Lessons from mutating a nanobody against a phage head-tail adapter protein

The target was a phage head-tail adapter protein from Bacillaceae, possibly a single domain of it: MRLPSEQVIQLVNKALRETFNDGILIYGQNKTKLSNTKKQIGKEFTQEGTLAFSELSAREQDYSFVDAMSRTLDLKLKTMYPPVLKGKLSNDYTVRIDNVEYNTVKIDRDPNNPYLYWYLQRVGVVNE

The starting binder was a nanobody, numbered sequentially along its chain: EVQLVESGGGLVQAGGSLRLSCVASGIIDPNGAMAWYRQPPGNERDWVATIYRGRTYYADSVKGRFTVSRDNAKNTLYLQMNSLEPEDTATYYCWDQGQQIWGQGTLVTVSS

Here is the predicted structure of the unmutated complex.
Amino acid sequence: MRLPSEQVIQLVNKALRETFNDGILIYGQNKTKLSNTKKQIGKEFTQEGTLAFSELSAREQDYSFVDAMSRTLDLKLKTMYPPVLKGKLSNDYTVRIDNVEYNTVKIDRDPNNPYLYWYLQRVGVVNE
Amino acid sequence: EVQLVESGGGLVQAGGSLRLSCVASGIIDPNGAMAWYRQPPGNERDWVATIYRGRTYYADSVKGRFTVSRDNAKNTLYLQMNSLEPEDTATYYCWDQGQQIWGQGTLVTVSS
Repeated sequence: MRLPSEQVIQLVNKALRETFNDGILIYGQNKTKLSNTKKQIGKEFTQEGTLAFSELSAREQDYSFVDAMSRTLDLKLKTMYPPVLKGKLSNDYTVRIDNVEYNTVKIDRDPNNPYLYWYLQRVGVVNE
Repeated sequence: EVQLVESGGGLVQAGGSLRLSCVASGIIDPNGAMAWYRQPPGNERDWVATIYRGRTYYADSVKGRFTVSRDNAKNTLYLQMNSLEPEDTATYYCWDQGQQIWGQGTLVTVSS
């Protein structure tokens, strides 16, 4: 019979990962601001929602996929898949975590669980 | 089974205030994300506000007018709505990310 404390520690660690305790992301869309002459003069971020996340370690195949697209993989995150996104999921979301902005390289759905996997490339710090 | 029950909706004149409550009837992770959404008549459900570990996030349309808060001792999520506008008319829903559950909603009608 294994020690109860070891089994409890394993269950607690799993529960913490499943509760998405590593942070929260804001997802939304950037719209390019244009002048009357159609020159770019900035961007405007429209927040569409938030999702708490667990940060994941990327696998070798994740890096290979992103590298083949001539992009970088800076974060891999897991979130719940909220029903409000069903049928609306897009790979062109902009993501903000604290004051750092990321572009979405891809979002994968877990085939068996209500999770999303976010593959993000860092854009930079957001200045107000 | 965990259930979320919203209350506090009603008819209010523009410029008025309401406070919505969402009581959970079960175990909710006190450190998990909870949010308010709203569904205007004939429209899709839109994000309003989120609270996560004491940090708050708001849709641009409600910033400065709405305040989300949470009382873990009462297992209750709140939405204080000030300076209400007719465009705030909607059914308001409470959402818990960890359990992936919605409340049944509470109707807010803002008349001009």

The site included target strand residues G23, I24, I26, Q47 to A52 and M80, loop residues such as F20, N21 and K88, and helical P83 and V84. The binder met it with CDR2, CDR3 and part of its framework. All structures and binding effects here were predicted from modelled interfaces, and none was measured. Each trial began from the running best, initially the starting design.

Trial 1 was G to T at position 54, in CDR2, where the glycine had no stable contact with the target. Given this mutation, the model expected unaltered binding. Threonine made no lasting contact either, and the glycine stayed.

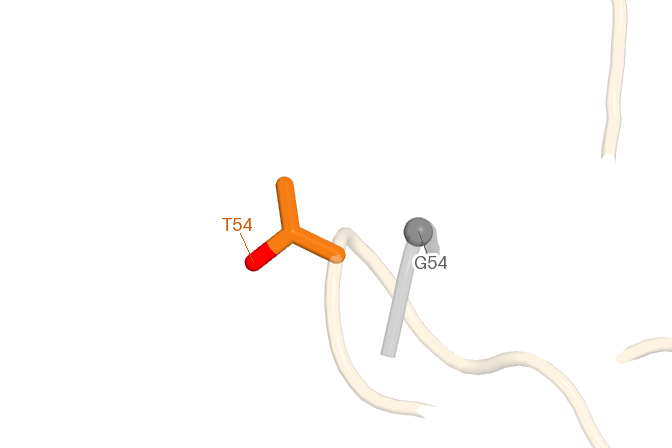
G to T at position 54, with no target residue near enough to draw; close-ups show old side chains in gray, new ones in orange and target residues in blue. Dashes in these pictures mark polar contacts in a single prediction; only those that persist from model to model count as bonds in the text.

Trial 2 was Y to L at position 58, a CDR2 residue that only grazed target Q47. Versus the running best, the variant was predicted to bind about equally well. Leucine grazed Q47 too, so the ring seemed to contribute little.

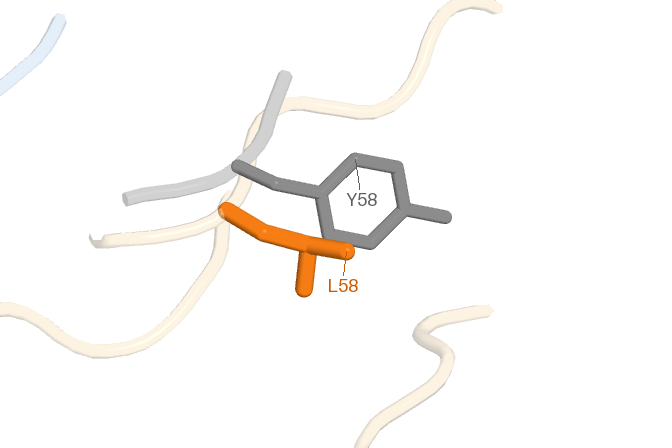
Y to L at position 58, with no target residue near enough to draw.

Trial 3 was D to Q at position 29, in CDR1, where the aspartate brushed target T19. The predicted outcome was essentially no change. Glutamine kept the same faint contact, suggesting that the negative charge mattered little.

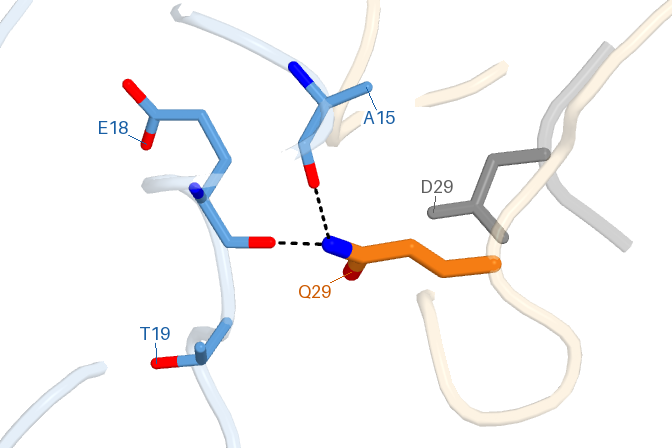
D to Q at position 29, with target A15, E18 and T19.

Trial 4 was Y to H at position 57, whose CDR2 tyrosine lay across target I24, I26 and T50. Predicted affinity stood below that of the running best. Histidine reached both isoleucines but not T50, and its smaller, more polar ring probably covered this greasy patch less well.

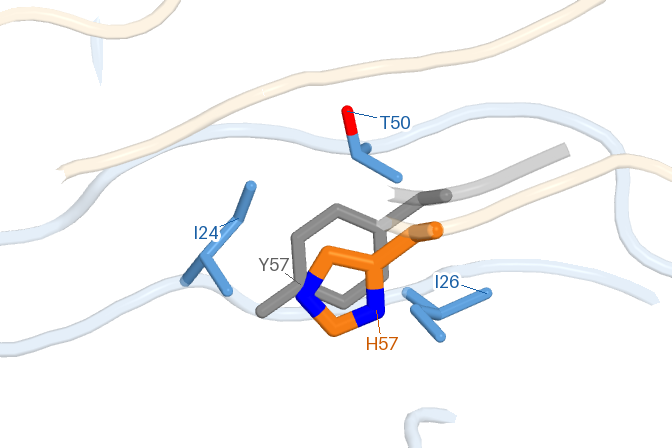
Y to H at position 57, with target I24, I26 and T50.

Trial 5 was Y to T at position 52, in CDR2. The tyrosine rested against target G23, I24 and A52 and hydrogen-bonded to the backbone of target F20. Due to this mutation, the modelled interaction was severely undermined. The variant could not be placed reliably on the target, so its contacts were unknown. Glycine and alanine leave room for a broad ring, which threonine presumably could not replace.

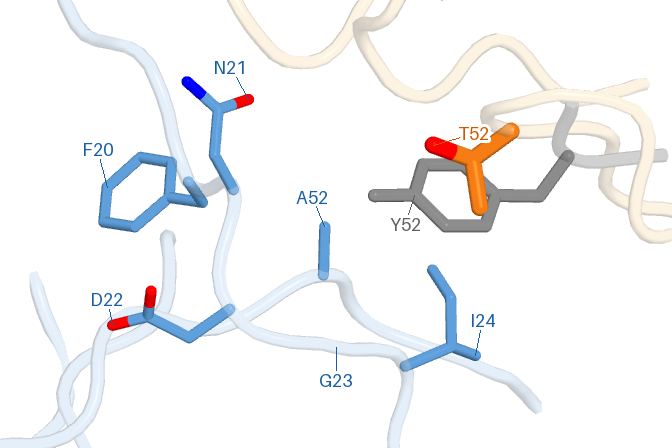
Y to T at position 52, with target F20 to I24 and A52.

Trial 6 was G to A at position 98, a CDR3 residue that skimmed target M80. Predicted binding resembled that of the running best. Alanine lightly touched target E18 as well, apparently too little to matter.

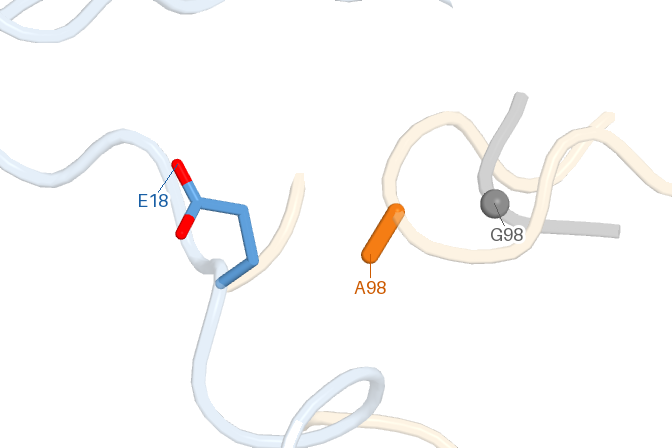
G to A at position 98, with target E18.

Trial 7 was Y to S at position 52, again replacing the ring beside target F20, G23, I24 and A52. The model expected greatly diminished binding. Serine retained only I24. Binder Y57 also lost target I26 and T50, and binder Y37 lost target V84, although the backbone of binder D60 gained a hydrogen bond to target Q47. The ring therefore seemed to help seat the wider interface.

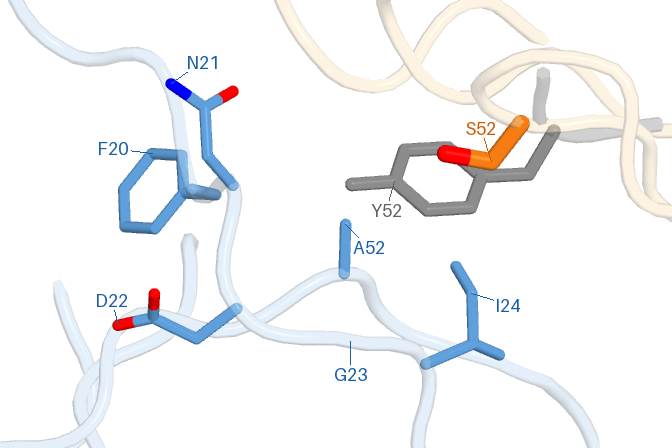
Y to S at position 52, with target F20 to I24 and A52.

Trial 8 combined Y to F at position 52 with Q to E at position 97. The tyrosine had the contacts just described, while the CDR3 glutamine lay against target L51, A52 and M80 and hydrogen-bonded to the A52 backbone. Versus the running best, the pair was predicted to bind better, and both mutations were carried forward. Phenylalanine kept G23, I24 and A52 without the bond to F20, suggesting that the ring mattered more than the hydroxyl. Glutamate kept L51 and the backbone bond. Binder D60 gained a hydrogen bond to target Q47, and binder W95 shifted from target P82 to P83. Neither mutation could be credited alone.

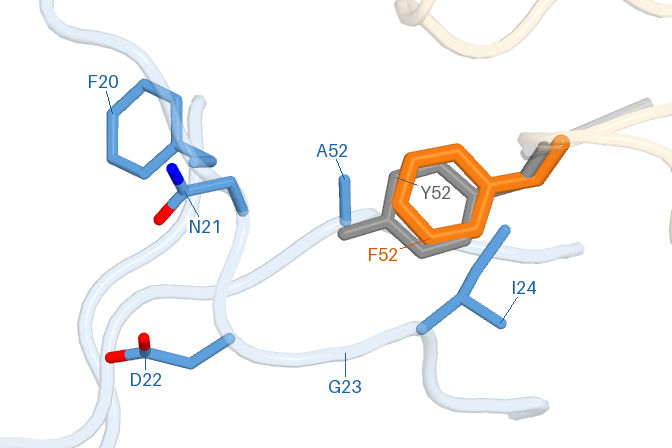
Y to F at position 52, with target F20 to I24 and A52.

Trial 9 was Q to L at position 99, a CDR3 residue without any persistent target contact. The predicted outcome was an improvement, and the leucine joined the running best. It had no persistent contact either, so the contacts did not explain the gain.

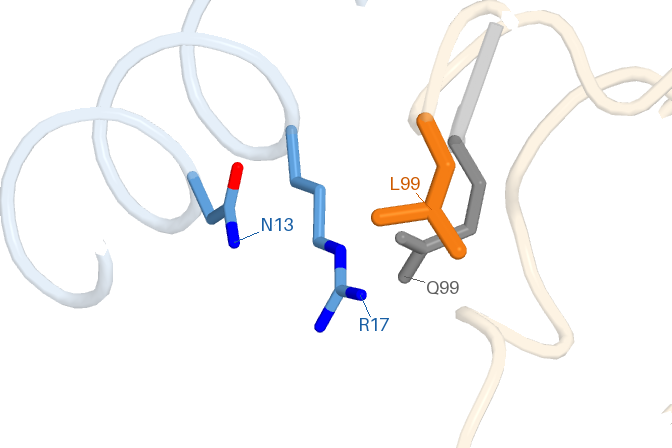
Q to L at position 99, with target N13 and R17.

Trial 10 combined I to V at position 28, in CDR1, with A to T at position 59, in CDR2. The isoleucine had no regular partner, and the alanine grazed target Q47. Predicted affinity stood about level with that of the running best. The contacts were unchanged, as might be expected of modest swaps at the margin, and neither was kept.

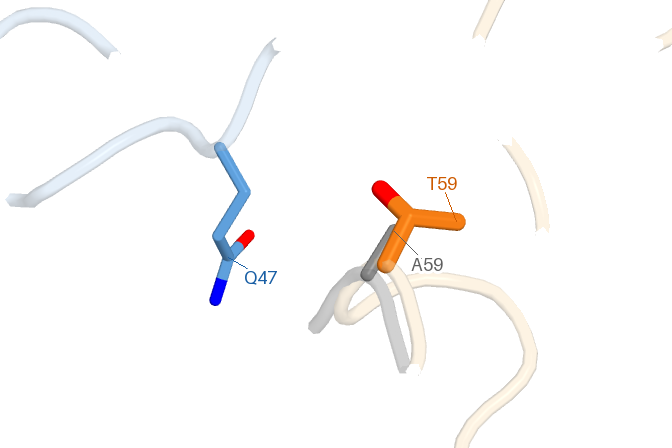
A to T at position 59, with target Q47.

Trial 11 was D to Y at position 29, where the aspartate now had no lasting target contact. Due to this mutation, the modelled interaction was undermined. Yet tyrosine lay against target N13, K14 and R17, and binder Y37, W47 and E97 each gained a contact. The contacts did not account for the decline, a reminder that touching more of a target need not help.

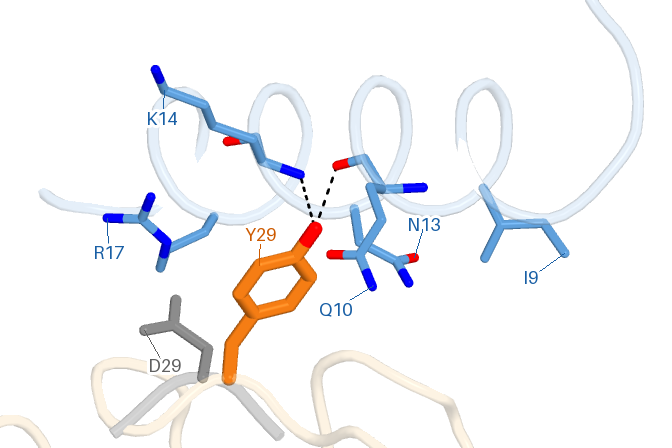
D to Y at position 29, with target I9, Q10, N13, K14 and R17.

Trial 12 was F to K at position 52, replacing the ring against target G23, I24 and A52. Predicted binding trailed that of the running best by a wide margin. Lysine kept I24 and A52 and hydrogen-bonded to target N21 and the T19 backbone, but lost G23. A flexible, charged chain was probably a poor substitute for a flat nonpolar face.

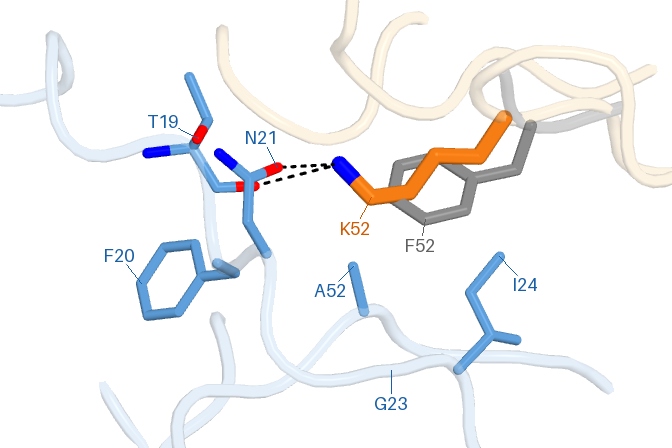
F to K at position 52, with target T19, F20, N21, G23, I24 and A52.

Trial 13 combined E to N at position 97 with Q to M at position 100, both in CDR3. The glutamate touched target L51 and bonded to the A52 backbone, and the glutamine rested on target M80. The model expected sharply diminished binding. Methionine kept M80, but asparagine only brushed target F20, A52 and M80. Binder F52 traded target A52 for N21, amid other shifts. Asparagine may have been too short to make the backbone bond, though its effect was not isolated.

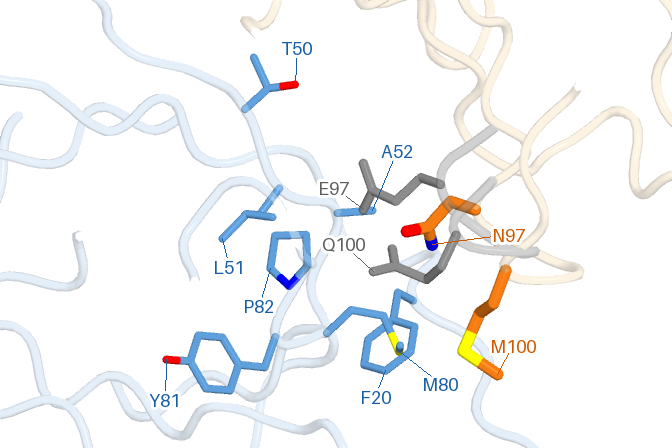
E to N at position 97 and Q to M at position 100, with target F20, T50 to A52 and M80 to P82.

Trial 14 combined D to N at position 29, which lacked a stable partner, with E to Q at position 97, which held target L51 and the A52 backbone. Versus the running best, the pair was predicted to bind far worse. Asparagine skimmed target L16, R17 and N21, while glutamine kept the backbone bond and lay against L51, A52 and M80. Binder R45 and Y57 gained contacts, but the D60 bond to target Q47 and the W95 contact with target P83 disappeared. Losing the charge at position 97 was a possible cause, though the asparagine could not be excluded.

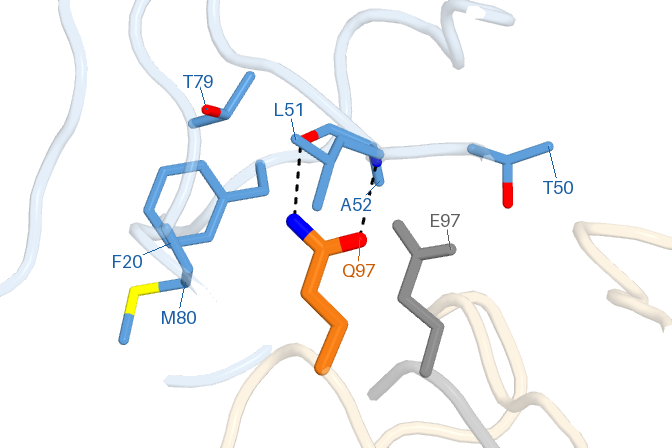
E to Q at position 97, with target F20, T50 to A52, T79 and M80.

Trial 15 was R to L at position 53, in CDR2, where the arginine leaned on target N21 and hydrogen-bonded to it. The predicted outcome was a decline. Leucine only grazed N21, although binder W47 gained target I26. The likely cost was the hydrogen bond, which a hydrocarbon side chain cannot make.

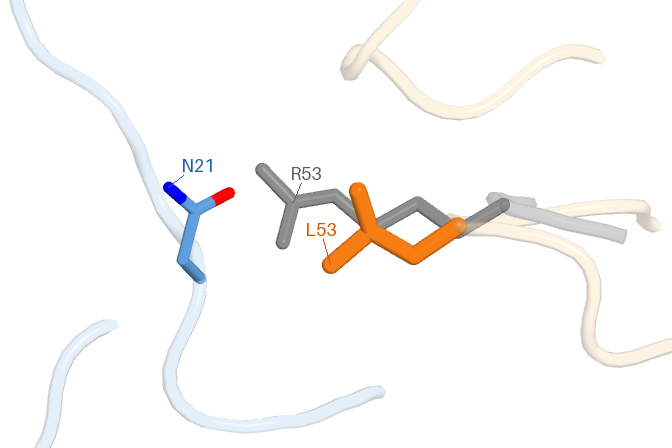
R to L at position 53, with target N21.

Trial 16 repeated D to Q at position 29 on the newer running best, where the aspartate had no regular partner. Predicted affinity stood about level. Glutamine hydrogen-bonded to the backbone of target L16, but a bond at the rim may gain little over bonding to water. The aspartate stayed.

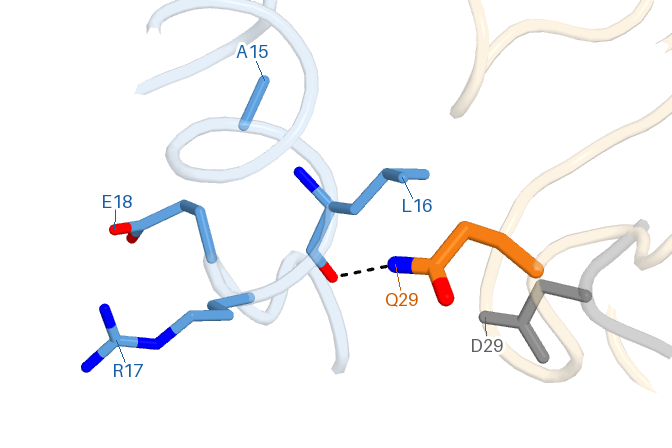
D to Q at position 29, with target A15 to E18.

Trial 17 combined E to Q at position 97 with L to A at position 99. The glutamate held target L51 and the A52 backbone, and the leucine had no lasting contact. Due to these mutations, the modelled interaction was badly undermined. Glutamine again kept the bond and added A52 and M80 contacts, binder Y57 and W95 regained target T50 and P82, and alanine found no partner. The contacts did not explain the drop. All the variants that gave up E97 had fared far worse, hinting that it mattered, but each carried a second mutation.

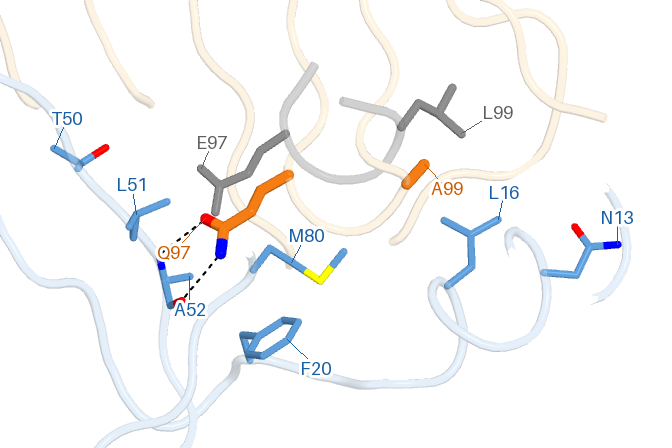
E to Q at position 97 and L to A at position 99, with target N13, L16, F20, T50 to A52 and M80.

Trial 18 combined I to T at position 28 with G to S at position 54, neither of which consistently touched the target. Predicted binding resembled that of the running best. Both new side chains also lacked stable contacts, which probably explained the tolerance, and neither was kept.

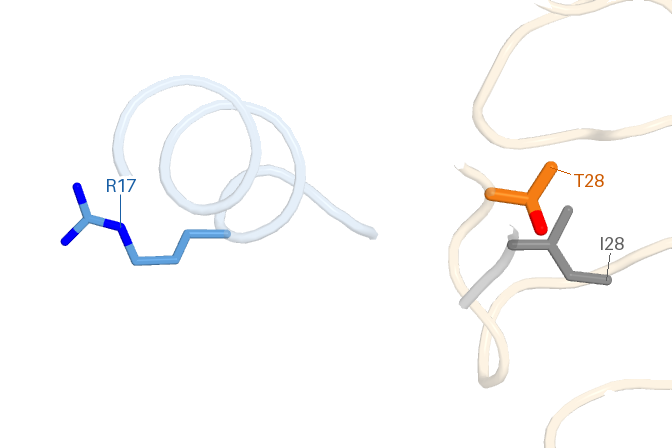
I to T at position 28, with target R17.

Trial 19 combined R to V at position 53 with Y to M at position 57. The arginine bonded to target N21, and the tyrosine covered target I24 and I26. The model expected diminished binding. Valine lost N21 and methionine kept only I24, though binder E97 added a contact with target A52. Both losses echoed earlier single mutations, but their shares could not be separated.

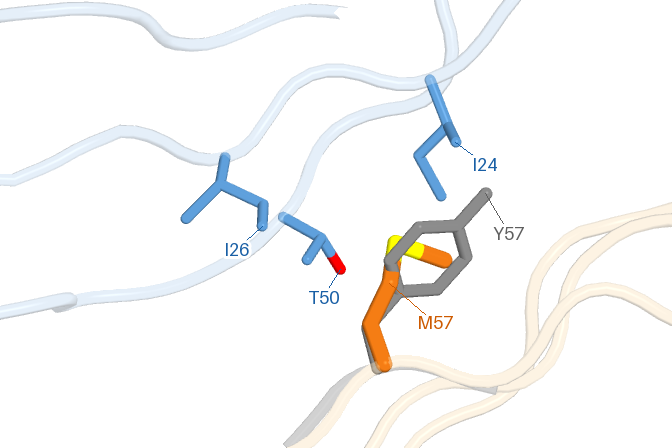
Y to M at position 57, with target I24, I26 and T50.

The best design overall came from trial 9 and carried Y to F at position 52, Q to E at position 97 and Q to L at position 99. It had a confidently modelled interface and was predicted to bind far better than the start: EVQLVESGGGLVQAGGSLRLSCVASGIIDPNGAMAWYRQPPGNERDWVATIFRGRTYYADSVKGRFTVSRDNAKNTLYLQMNSLEPEDTATYYCWDEGLQIWGQGTLVTVSS

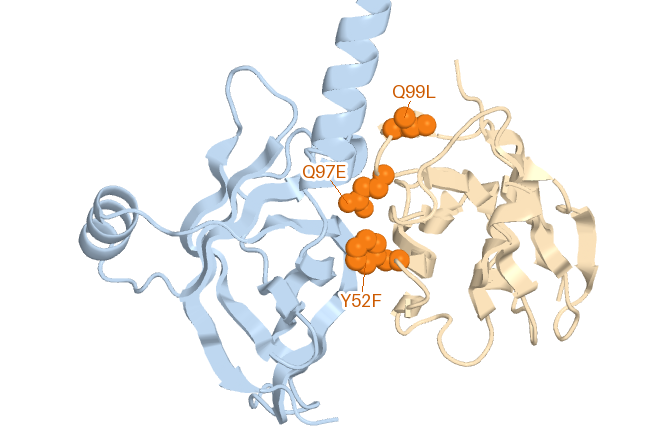
The final complex, with the target in pale blue, the binder in pale orange and side chains that differ from the start as orange spheres.

For this target, the predictions favored an aromatic ring at binder position 52 against target G23, I24 and A52, tyrosine at 57 over target I24 and I26, and arginine at 53 bonding to target N21. They favored leucine at 99, for unexplained reasons, and probably glutamate at 97, beside target L51 and the A52 backbone. Other binder contacts were retained but never tested alone: W47 along target Q47 to T50, T50 with target T50, D60 with Q47, E44 in a salt bridge with K88, Q100 on M80, W95 on P83, and Y37 and W102 on V84. Binder positions 28, 54, 58, 59 and 98 tolerated the substitutions tried. The predictions argued against small polar residues or lysine at 52, histidine at 57, leucine at 53 and tyrosine at 29, and less certainly against neutral amides at 97.